Substitutions in an antibody Fv against a RelE/ParE family toxin

The target was a type II toxin-antitoxin system RelE/ParE family toxin from an Erysipelotrichia bacterium, possibly one domain of it.

Target sequence: MNFRVYFSKYAYQQLNQLEEANRVLLLGWLKKNLEGTNAPRLLGHPLKNILFGHYKFVVGRFRLLILIEDKKLVVLKINETK

Starting Fv (heavy chain H: and light chain L:, each numbered sequentially; target residues carry no prefix): VH: QVQLQQSGADLVRPGASVKLSCTASGFDIEQHFMHWVKQRPEQGLEWIGRIYPGAGLIKYAPKFQDKATLTADTSSNTAYLQLSSLTSEDTAVYYCGRPEASISWGQGTTLTVSS VL: DIVMTQSQKLMSTSVGDRVSITCKASQIVGSYLAWYQQKPGQSPKPLIYLASNRQTGVPDRFTGSGSGTDFTLTINNVQSDDLADYFCLQGSTSISTFGAGTKLELK

Structure prediction before any mutation:
């Protein structure tokens, strides 16, 4: 059964505040690499200091905090590194 | 400073429903899991469920699937636990908490279901 | 559900002793295990997170150890202030479960 990508309200607001080129980049990456996957953890890094299911995904200079649970990949936060 | 303020003690009749509240300060409940726990003296702590309000994610322990309903009002920064079809088994102290790596619990709400 | 077993329901000790409280999971929970202290009339107080990390303000005489299924909370040099109930909590899945608790009292 394949995983689906969702956004929390907070992450959706962050996404909409990005410049268009970066928003298109992130959405394209999510569609290509995560939407419909049967291997949701492959490209993620588990966060050992947080409760189960939280993963960091790296997309260029962006870091996505994603909860992986119940066939869902829920983007909780979008951070930009320097 | 993170604080969780729970509603006051409640005395209810069997068969009724009750809605317990947990108001947060120092953080936005929309961006955190809010957990609920039941404590009866001889049975210890029981995890009821959790809610992530900002994504509509709700999970219940199987024992509480038909007993508890978790909701939240992000405008008032308040999480709610509704308990239905109350029986004497529901008499307990109920805690809300944010059990991430550093856990903050509310002071607890005593619910008494009297026949 | 993952069952968390604290086989010792009641432990008697003396001030200055070393006490070990155990918690066993019915399935592998890795390091997703926390310990809580609770005194009468109070909310649970976090002691240990991720099996072995002390919460801020918790004395170093409290140590957590173990991984996978078998976990231990060790209290060295027990103080009278340490007399309480102790609970483990697993958070390795979307459904968390508590152990039944271990009460620590004076002989």
């Amino acid at each position: 059964m394949n995983f689906r990508v969702y956004f929390s309200k907070y992450a959706y607001q962050q996404l909409n505040q990005l410049e268009e080129a970066n928003r298109v980049l992130l959405l394209g990456w999510l569609k290509k690499n995560l939407e419909g996957t049967n291997a949701p953890r492959l490209l993620g890094h588990p966060l050992k200091n947080i409760l189960f299911g939280h993963y960091k995904f790296v997309v260029g200079r962006f870091r996505l905090l994603i909860l992986i649970e119940d066939k869902k990949l829920v983007v909780l936060k979008i951070n930009e590194t320097k | 400073q993170v604080q969780l303020q729970q509603s006051g003690a409640d005395l209810v009749r069997p068969g009724a429903s009750v809605k317990l509240s947990c108001t947060a300060s120092g953080f936005d409940i929309e961006q955190h899991f809010m957990h609920w726990v039941k404590q009866r003296p001889e049975q210890g702590l029981e995890w009821i469920g959790r809610i992530y309000p900002g994504a509509g994610l709700i999970k219940y322990a199987p024992k509480f699937q038909d007993k508890a309903t978790l909701t939240a009002d992000t405008s008032s920064n308040t999480a709610y636990l509704q308990l239905s079809s109350l029986t004497s088994e529901d008499t307990a102290v109920y805690y809300c908490g944010r059990p991430e790596a550093s856990i903050s619990w509310g002071q607890g709400t005593t619910l008494t279901v009297s026949s | 559900d993952i069952v968390m077993t604290q086989s010792q329901k009641l432990m008697s000790t003396s001030v200055g002793d070393r006490v070990s409280i155990t918690c066993k999971a019915s399935q592998i929970v890795g390091s997703y295990l926390a310990w809580y202290q609770q005194k009468p009339g109070q909310s649970p107080k976090p002691l240990i997170y991720l099996a072995s990390n002390r919460q801020t303000g918790v004395p170093d005489r409290f140590t957590g150890s173990g991984s996978g299924t078998d976990f231990t909370l060790t209290i060295n040099n027990v103080q009278s202030d340490d007399l309480a109930d102790y609970f483990c909590l697993q958070g390795s899945t979307s459904i968390s479960t508590f152990g039944a608790g271990t009460k620590l009292e004076l002989k």

All structures and binding effects here were predicted by computation, and none is an experimental finding.

Step 1. The model indicated that L:S94Y, in CDR-L3, greatly weakened the interface. The serine had packed against target E69 and hydrogen-bonded to it. The tyrosine variant could not be placed on the target with confidence, so its contacts offered no explanation. The starting design was kept.

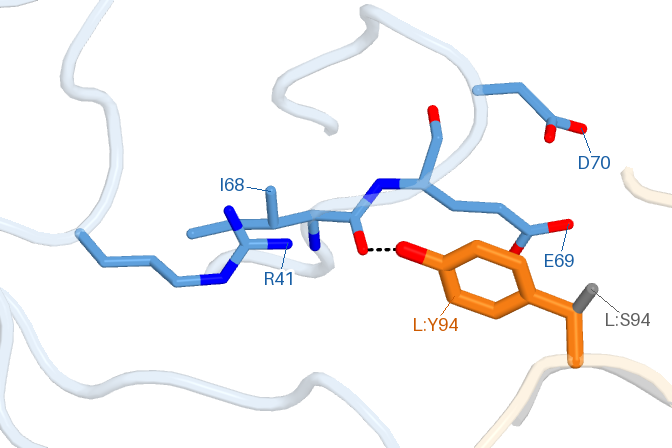
L:S94Y near target R41, I68, E69 and D70, with the old side chain in gray, the new one in orange and target residues in blue. Each close-up shows one of several predicted models, with close polar atoms joined by dashes; some don't hold up in repeat predictions, and the text doesn't count them.

Step 2. Owing to H:A101R, in CDR-H3, the predicted complex strengthened. The arginine only grazed target N49, as the alanine had, but nearby H:P99 began to pack against target L51. Any benefit may therefore have been indirect, through the way the loop sat. H:A101R was carried forward.

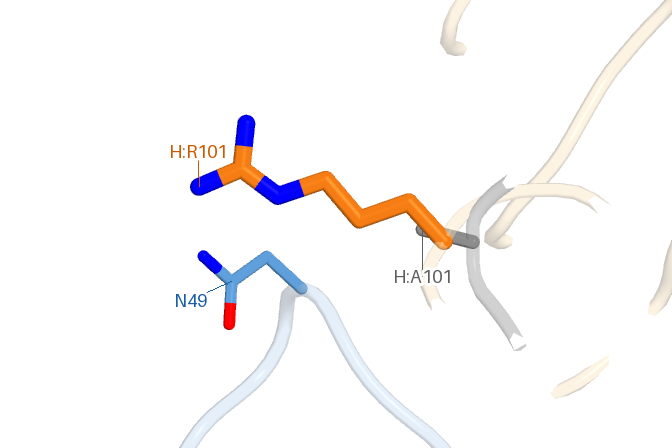
H:A101R beside target N49.

Step 3. With L:S94Y added to the new design, the predicted interaction lost strength against the best design so far. The serine had packed against target E69. The tyrosine did so too, while also reaching F52 and hydrogen-bonding to the backbone of I68. These additional contacts did not account for the loss, and the serine stayed.

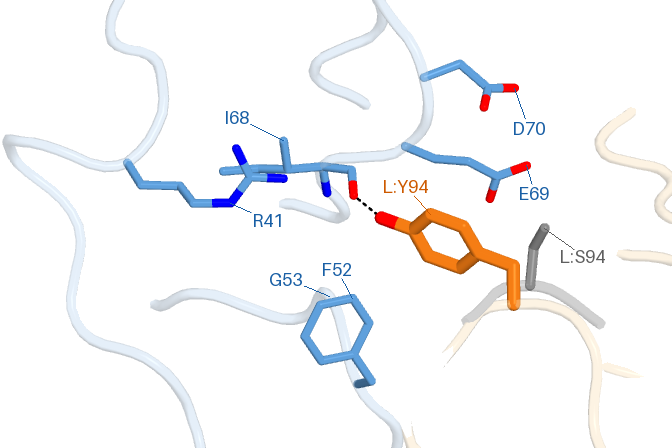
L:S94Y with target F52, I68 and E69 among the surrounding residues.

Step 4. The H:Q31Y variant, altered in CDR-H1, was predicted to lose a great deal of affinity. Both side chains packed against Y10, in a target helix, but with tyrosine H:E30 no longer packed against K9 and H:G54 lost its backbone hydrogen bond to K9. The bulkier ring probably disturbed the fit around that lysine. Glutamine was retained.

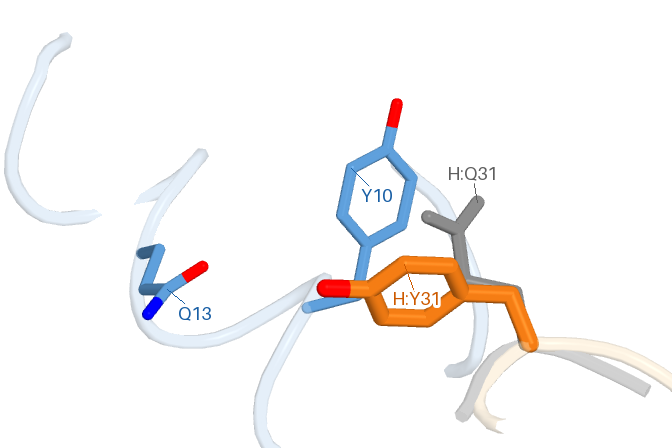
H:Q31Y beside target Y10 and Q13.

Step 5. Against the best design so far, the variant with H:E30I and L:S92T lost on predicted affinity. The glutamate had packed against target K9 and formed a salt bridge with it, whereas the uncharged isoleucine made no stable contact. In CDR-L3, threonine gave up the serine's marginal contact with F52, and L:Y32 came away from L51 and F52. Either region could have caused the loss, and neither substitution was kept.

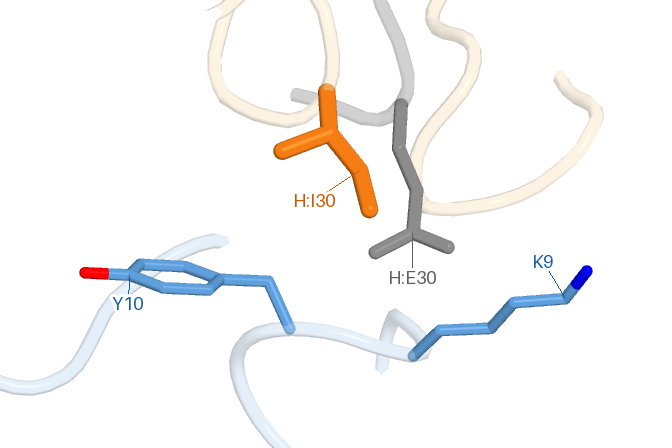
H:E30I beside target K9 and Y10.

Step 6. The model indicated that L:Y32F, in CDR-L1, left the interface about as strong as before. Tyrosine had packed against L51 and F52, a hydrophobic pair in a target loop, and phenylalanine held only F52. The hydroxyl thus seemed to contribute little. With no clear gain, tyrosine stayed.

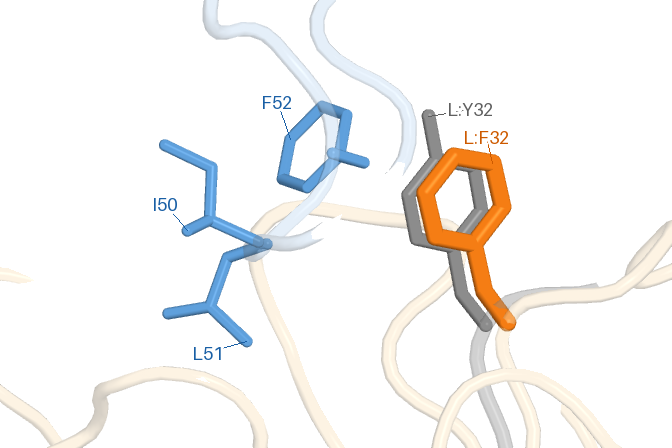
L:Y32F beside target I50, L51 and F52.

Step 7. Owing to L:G91Q and L:S92G together, the modelled complex strengthened. Both original CDR-L3 residues had only brushed target F52. The new glutamine packed against L51, the glycine remained marginal at F52, and L:L50 lost its packing against K48. The glutamine's longer reach toward the hydrophobic loop was a plausible source of the gain, but the two effects could not be separated. Both substitutions were carried forward.

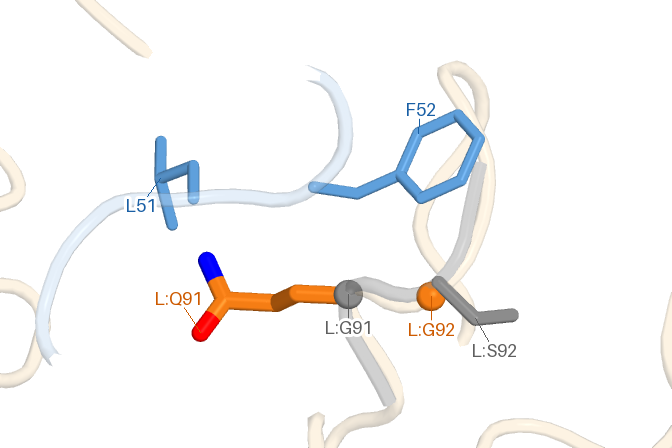
L:G91Q and L:S92G beside target L51 and F52.

Step 8. The H:P99N variant, altered in CDR-H3, made a predicted interaction that gained strength over the best design so far. Asparagine packed against target L51 as proline had, while H:F33 lost its packing against L67, so the contacts did not explain the improvement. Removing the proline ring may have let the loop settle more comfortably. H:P99N was carried forward.

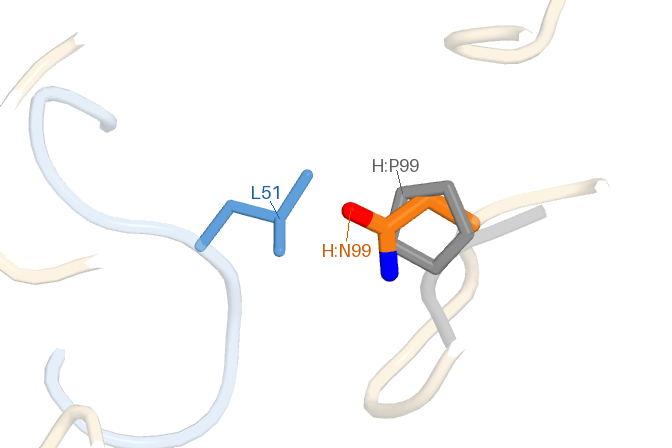
H:P99N beside target L51.

Step 9. On this background, the L:S94Y variant was predicted to keep roughly the affinity of the best design so far. The serine now only skimmed target F52 and E69, while tyrosine packed against both and hydrogen-bonded to the I68 backbone. The same tyrosine contacts had accompanied a loss in step 3, suggesting that its effect depended on the surrounding loops. It was not adopted.

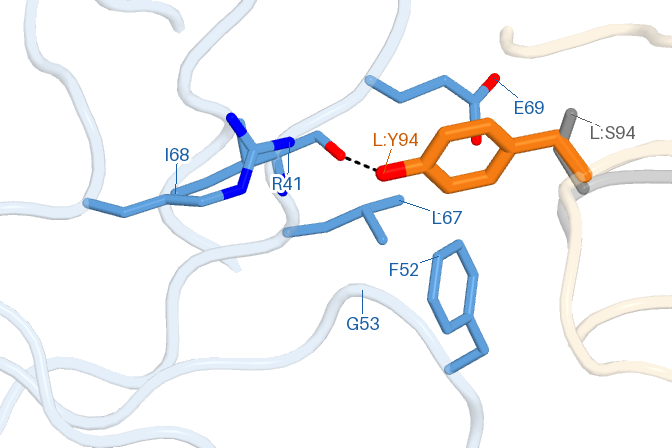
L:S94Y with target F52, I68 and E69 among the residues shown.

Step 10. Against the best design so far, the H:G54V variant, altered in CDR-H2, lost heavily on predicted affinity. Glycine had made a backbone-to-backbone hydrogen bond with target K9, whereas valine packed against S8. H:E30 lost both its packing and its salt bridge with K9, and H:Q31 left Y10. A new salt bridge from H:D28 to K9 and packing of H:F33 and H:Y52 against L67 did not compensate. A side chain here probably prevented the loop from sitting as it had against the target, and glycine stayed.

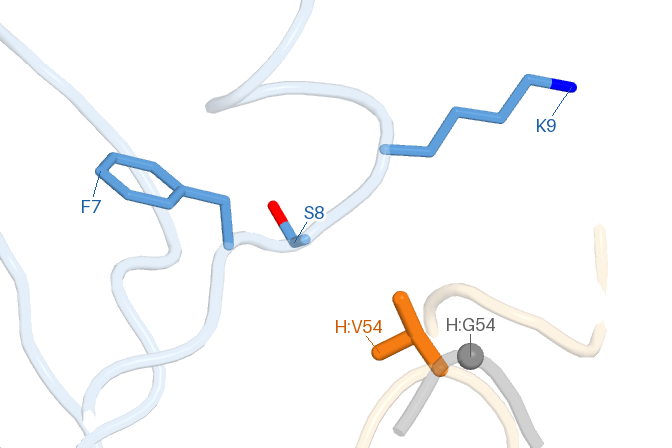
H:G54V near target F7, S8 and K9, with the old binder laid onto the new pose.

Step 11. The model indicated that H:E30Y with L:S94N weakened the interface. Tyrosine packed against target K9 and Y10 but could not reproduce the glutamate's salt bridge, although H:T74 gained a hydrogen bond to K9. The asparagine, like the serine, lay only loosely against F52 and E69, and it also grazed D70. As in step 5, the result was consistent with a need for negative charge beside K9, though again a second substitution clouded the inference. The pair was dropped.

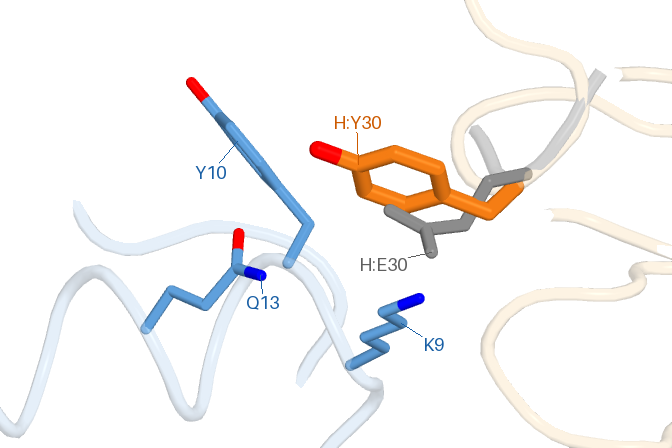
H:E30Y beside target K9, Y10 and Q13.

Step 12. Owing to H:G54H, the predicted complex weakened sharply. In place of glycine's backbone bond to target K9, histidine hydrogen-bonded to the backbones of F7 and K9 and packed against S8 and K9. Its neighbours rearranged: H:A55 left S8 for V74 and a backbone hydrogen bond to K72, H:L57 lost V74, and H:F33 moved from L51 to L67. Two very different side chains had now fared badly here, suggesting that glycine's small size or backbone freedom mattered more than added contacts. Glycine was retained.

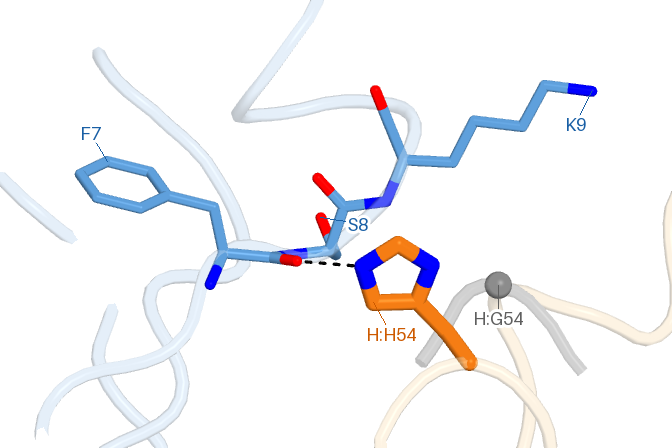
H:G54H beside target F7, S8 and K9.

Step 13. With H:F33A and H:K59G, the predicted interaction lost much of its strength relative to the best design so far. The CDR-H1 phenylalanine had packed against target L51, and the CDR-H2 lysine had packed against E69 and formed a salt bridge with D70. Neither small replacement held a contact. H:Y52 and H:L57 gained L67, and H:L57 also reached E69, but the H:E30 salt bridge and the packing against S8 and V74 disappeared. Hydrophobic packing and charge pairing were removed at once, so their shares of the loss were unknown. Neither substitution was kept.

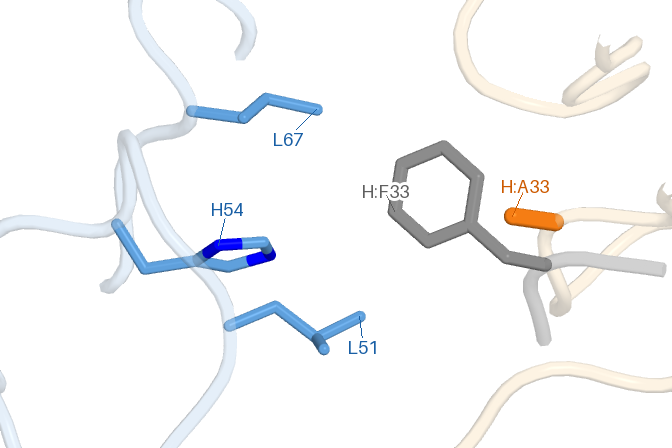
H:F33A near target L51, H54 and L67.

Step 14. The L:L50F variant, altered in CDR-L2, was predicted to retain about the same affinity. Leucine had packed against target N49, and the larger ring reached both K48 and N49. L:Q91 also regained packing against L51. This part of the loop apparently accommodated extra bulk without rewarding it, and leucine stayed.

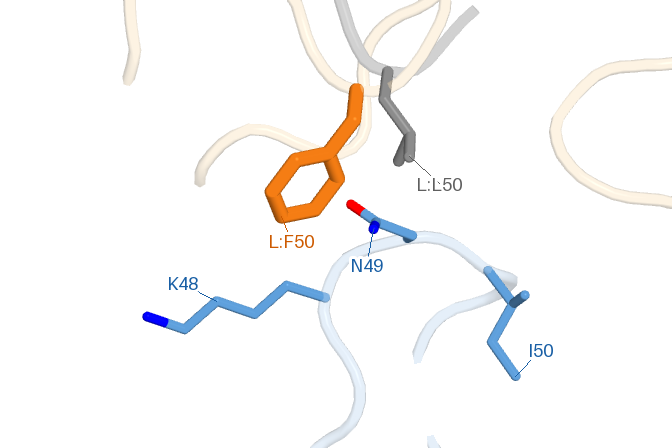
L:L50F beside target K48, N49 and I50.

Step 15. Against the best design so far, the L:Y32L variant lost on predicted affinity. Leucine kept the tyrosine's contact with target F52 but not with L51, while L:Q91 picked up L51. Phenylalanine had given up the same contact in step 6 without a clear penalty, so the difference more likely lay in shape, with a flat aromatic ring suiting F52 better than a branched chain. Tyrosine was kept.

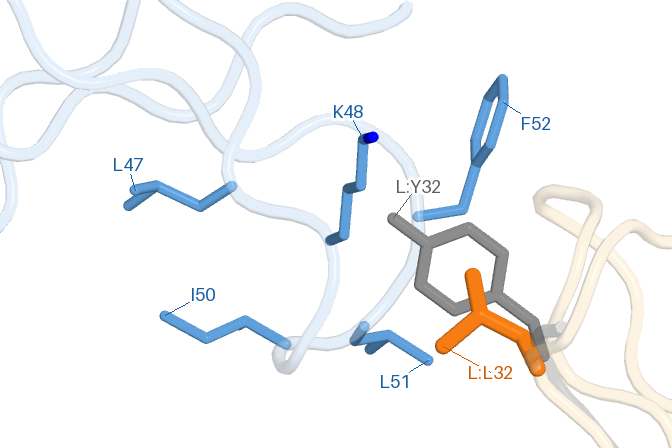
L:Y32L with target L51 and F52 among the nearby loop residues.

Step 16. The model indicated that L:Y49F with L:S94Y left the strength of the interface essentially unchanged. Neither residue at framework position L:49 made a lasting target contact. L:Y94 again replaced the serine's faint contacts with packing against F52 and E69 and a hydrogen bond to the I68 backbone. The result matched step 9, suggesting that the framework hydroxyl mattered little. The pair was not adopted.

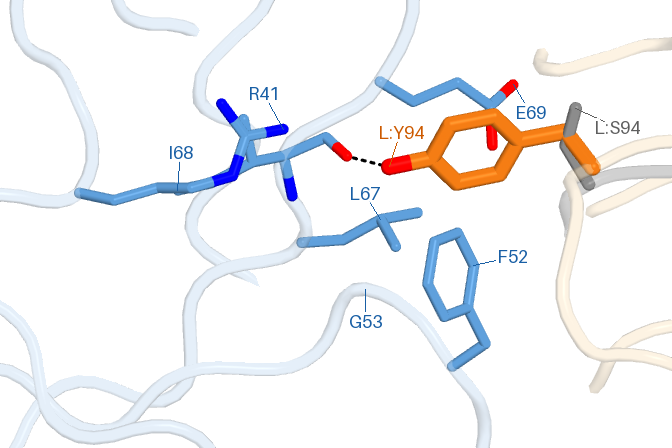
L:S94Y shown with target residues including F52, I68 and E69.

Step 17. Owing to H:R50S, in CDR-H2, the modelled complex weakened. Arginine had formed a salt bridge with E69, on a target strand, and the short, neutral serine made no stable contact. H:F33 gained packing against L67, which did not offset the change. This single substitution supported the value of a long, positive side chain facing E69, and arginine stayed.

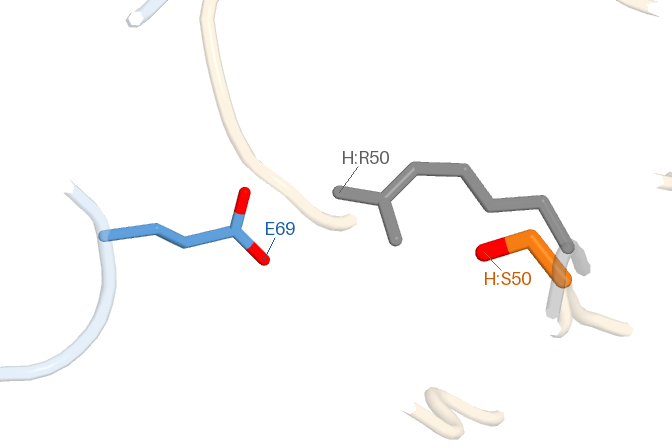
H:R50S opposite target E69.

Step 18. With H:Y52S and L:G92N, the predicted interaction fell far below that of the best design so far. The CDR-H2 tyrosine had packed against target L76, whereas serine merely brushed L67. Asparagine at L:92 was as marginal at F52 as glycine had been. The pose shifted: H:E30 and H:Q31 lost K9 and Y10, while H:Q31 met L65, H:F33 met L67 and H:A55 met V74. The ring may have braced the heavy chain against the target's strands, although a contribution from L:G92N could not be excluded. Both substitutions were discarded.

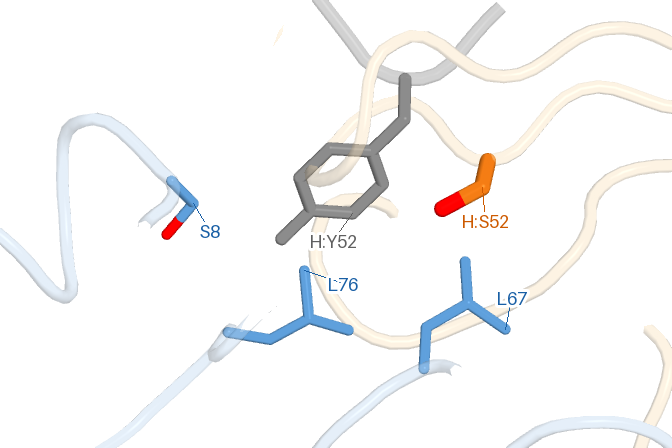
H:Y52S near target S8, L67 and L76.

The best design overall was the one from step 8, carrying H:P99N, H:A101R, L:G91Q and L:S92G. It was predicted to bind far better than the starting design, with moderate confidence in the modelled interface.

Final sequence: VH: QVQLQQSGADLVRPGASVKLSCTASGFDIEQHFMHWVKQRPEQGLEWIGRIYPGAGLIKYAPKFQDKATLTADTSSNTAYLQLSSLTSEDTAVYYCGRNERSISWGQGTTLTVSS VL: DIVMTQSQKLMSTSVGDRVSITCKASQIVGSYLAWYQQKPGQSPKPLIYLASNRQTGVPDRFTGSGSGTDFTLTINNVQSDDLADYFCLQQGTSISTFGAGTKLELK

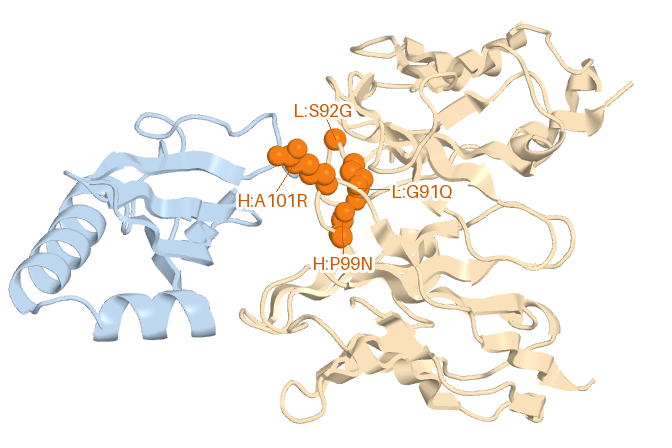
The whole final complex, with the target in pale blue, the binder in pale orange and the side chains that differ from the start as orange spheres.

At target K9 and Y10, the predictions favored glycine at H:54 for the backbone hydrogen bond, glutamine over tyrosine at H:31, and probably an acidic H:30. Target E69 and D70 appeared to want long, positive partners, with firmer evidence for H:R50 than for H:K59. The strand residues L76 and V74 were covered by aromatic H:Y52 and aliphatic H:L57, with small H:A55 against S8. The L51 and F52 loop suited an aromatic ring at L:32, with H:F33 and H:N99 also against L51 and either leucine or phenylalanine at L:50 beside N49.

All the predicted gains came from the two CDR3 loops facing that target loop: asparagine at H:99, arginine at H:101, and glutamine and glycine together at L:91 and L:92. The predictions argued against crowding H:54 or H:31, removing the salt bridges, or shrinking the aromatic residues, although H:E30, H:F33, H:Y52 and H:K59 were changed only in paired substitutions. More contacts were not enough in themselves, since tyrosine at L:94 repeatedly added them without improving predicted binding.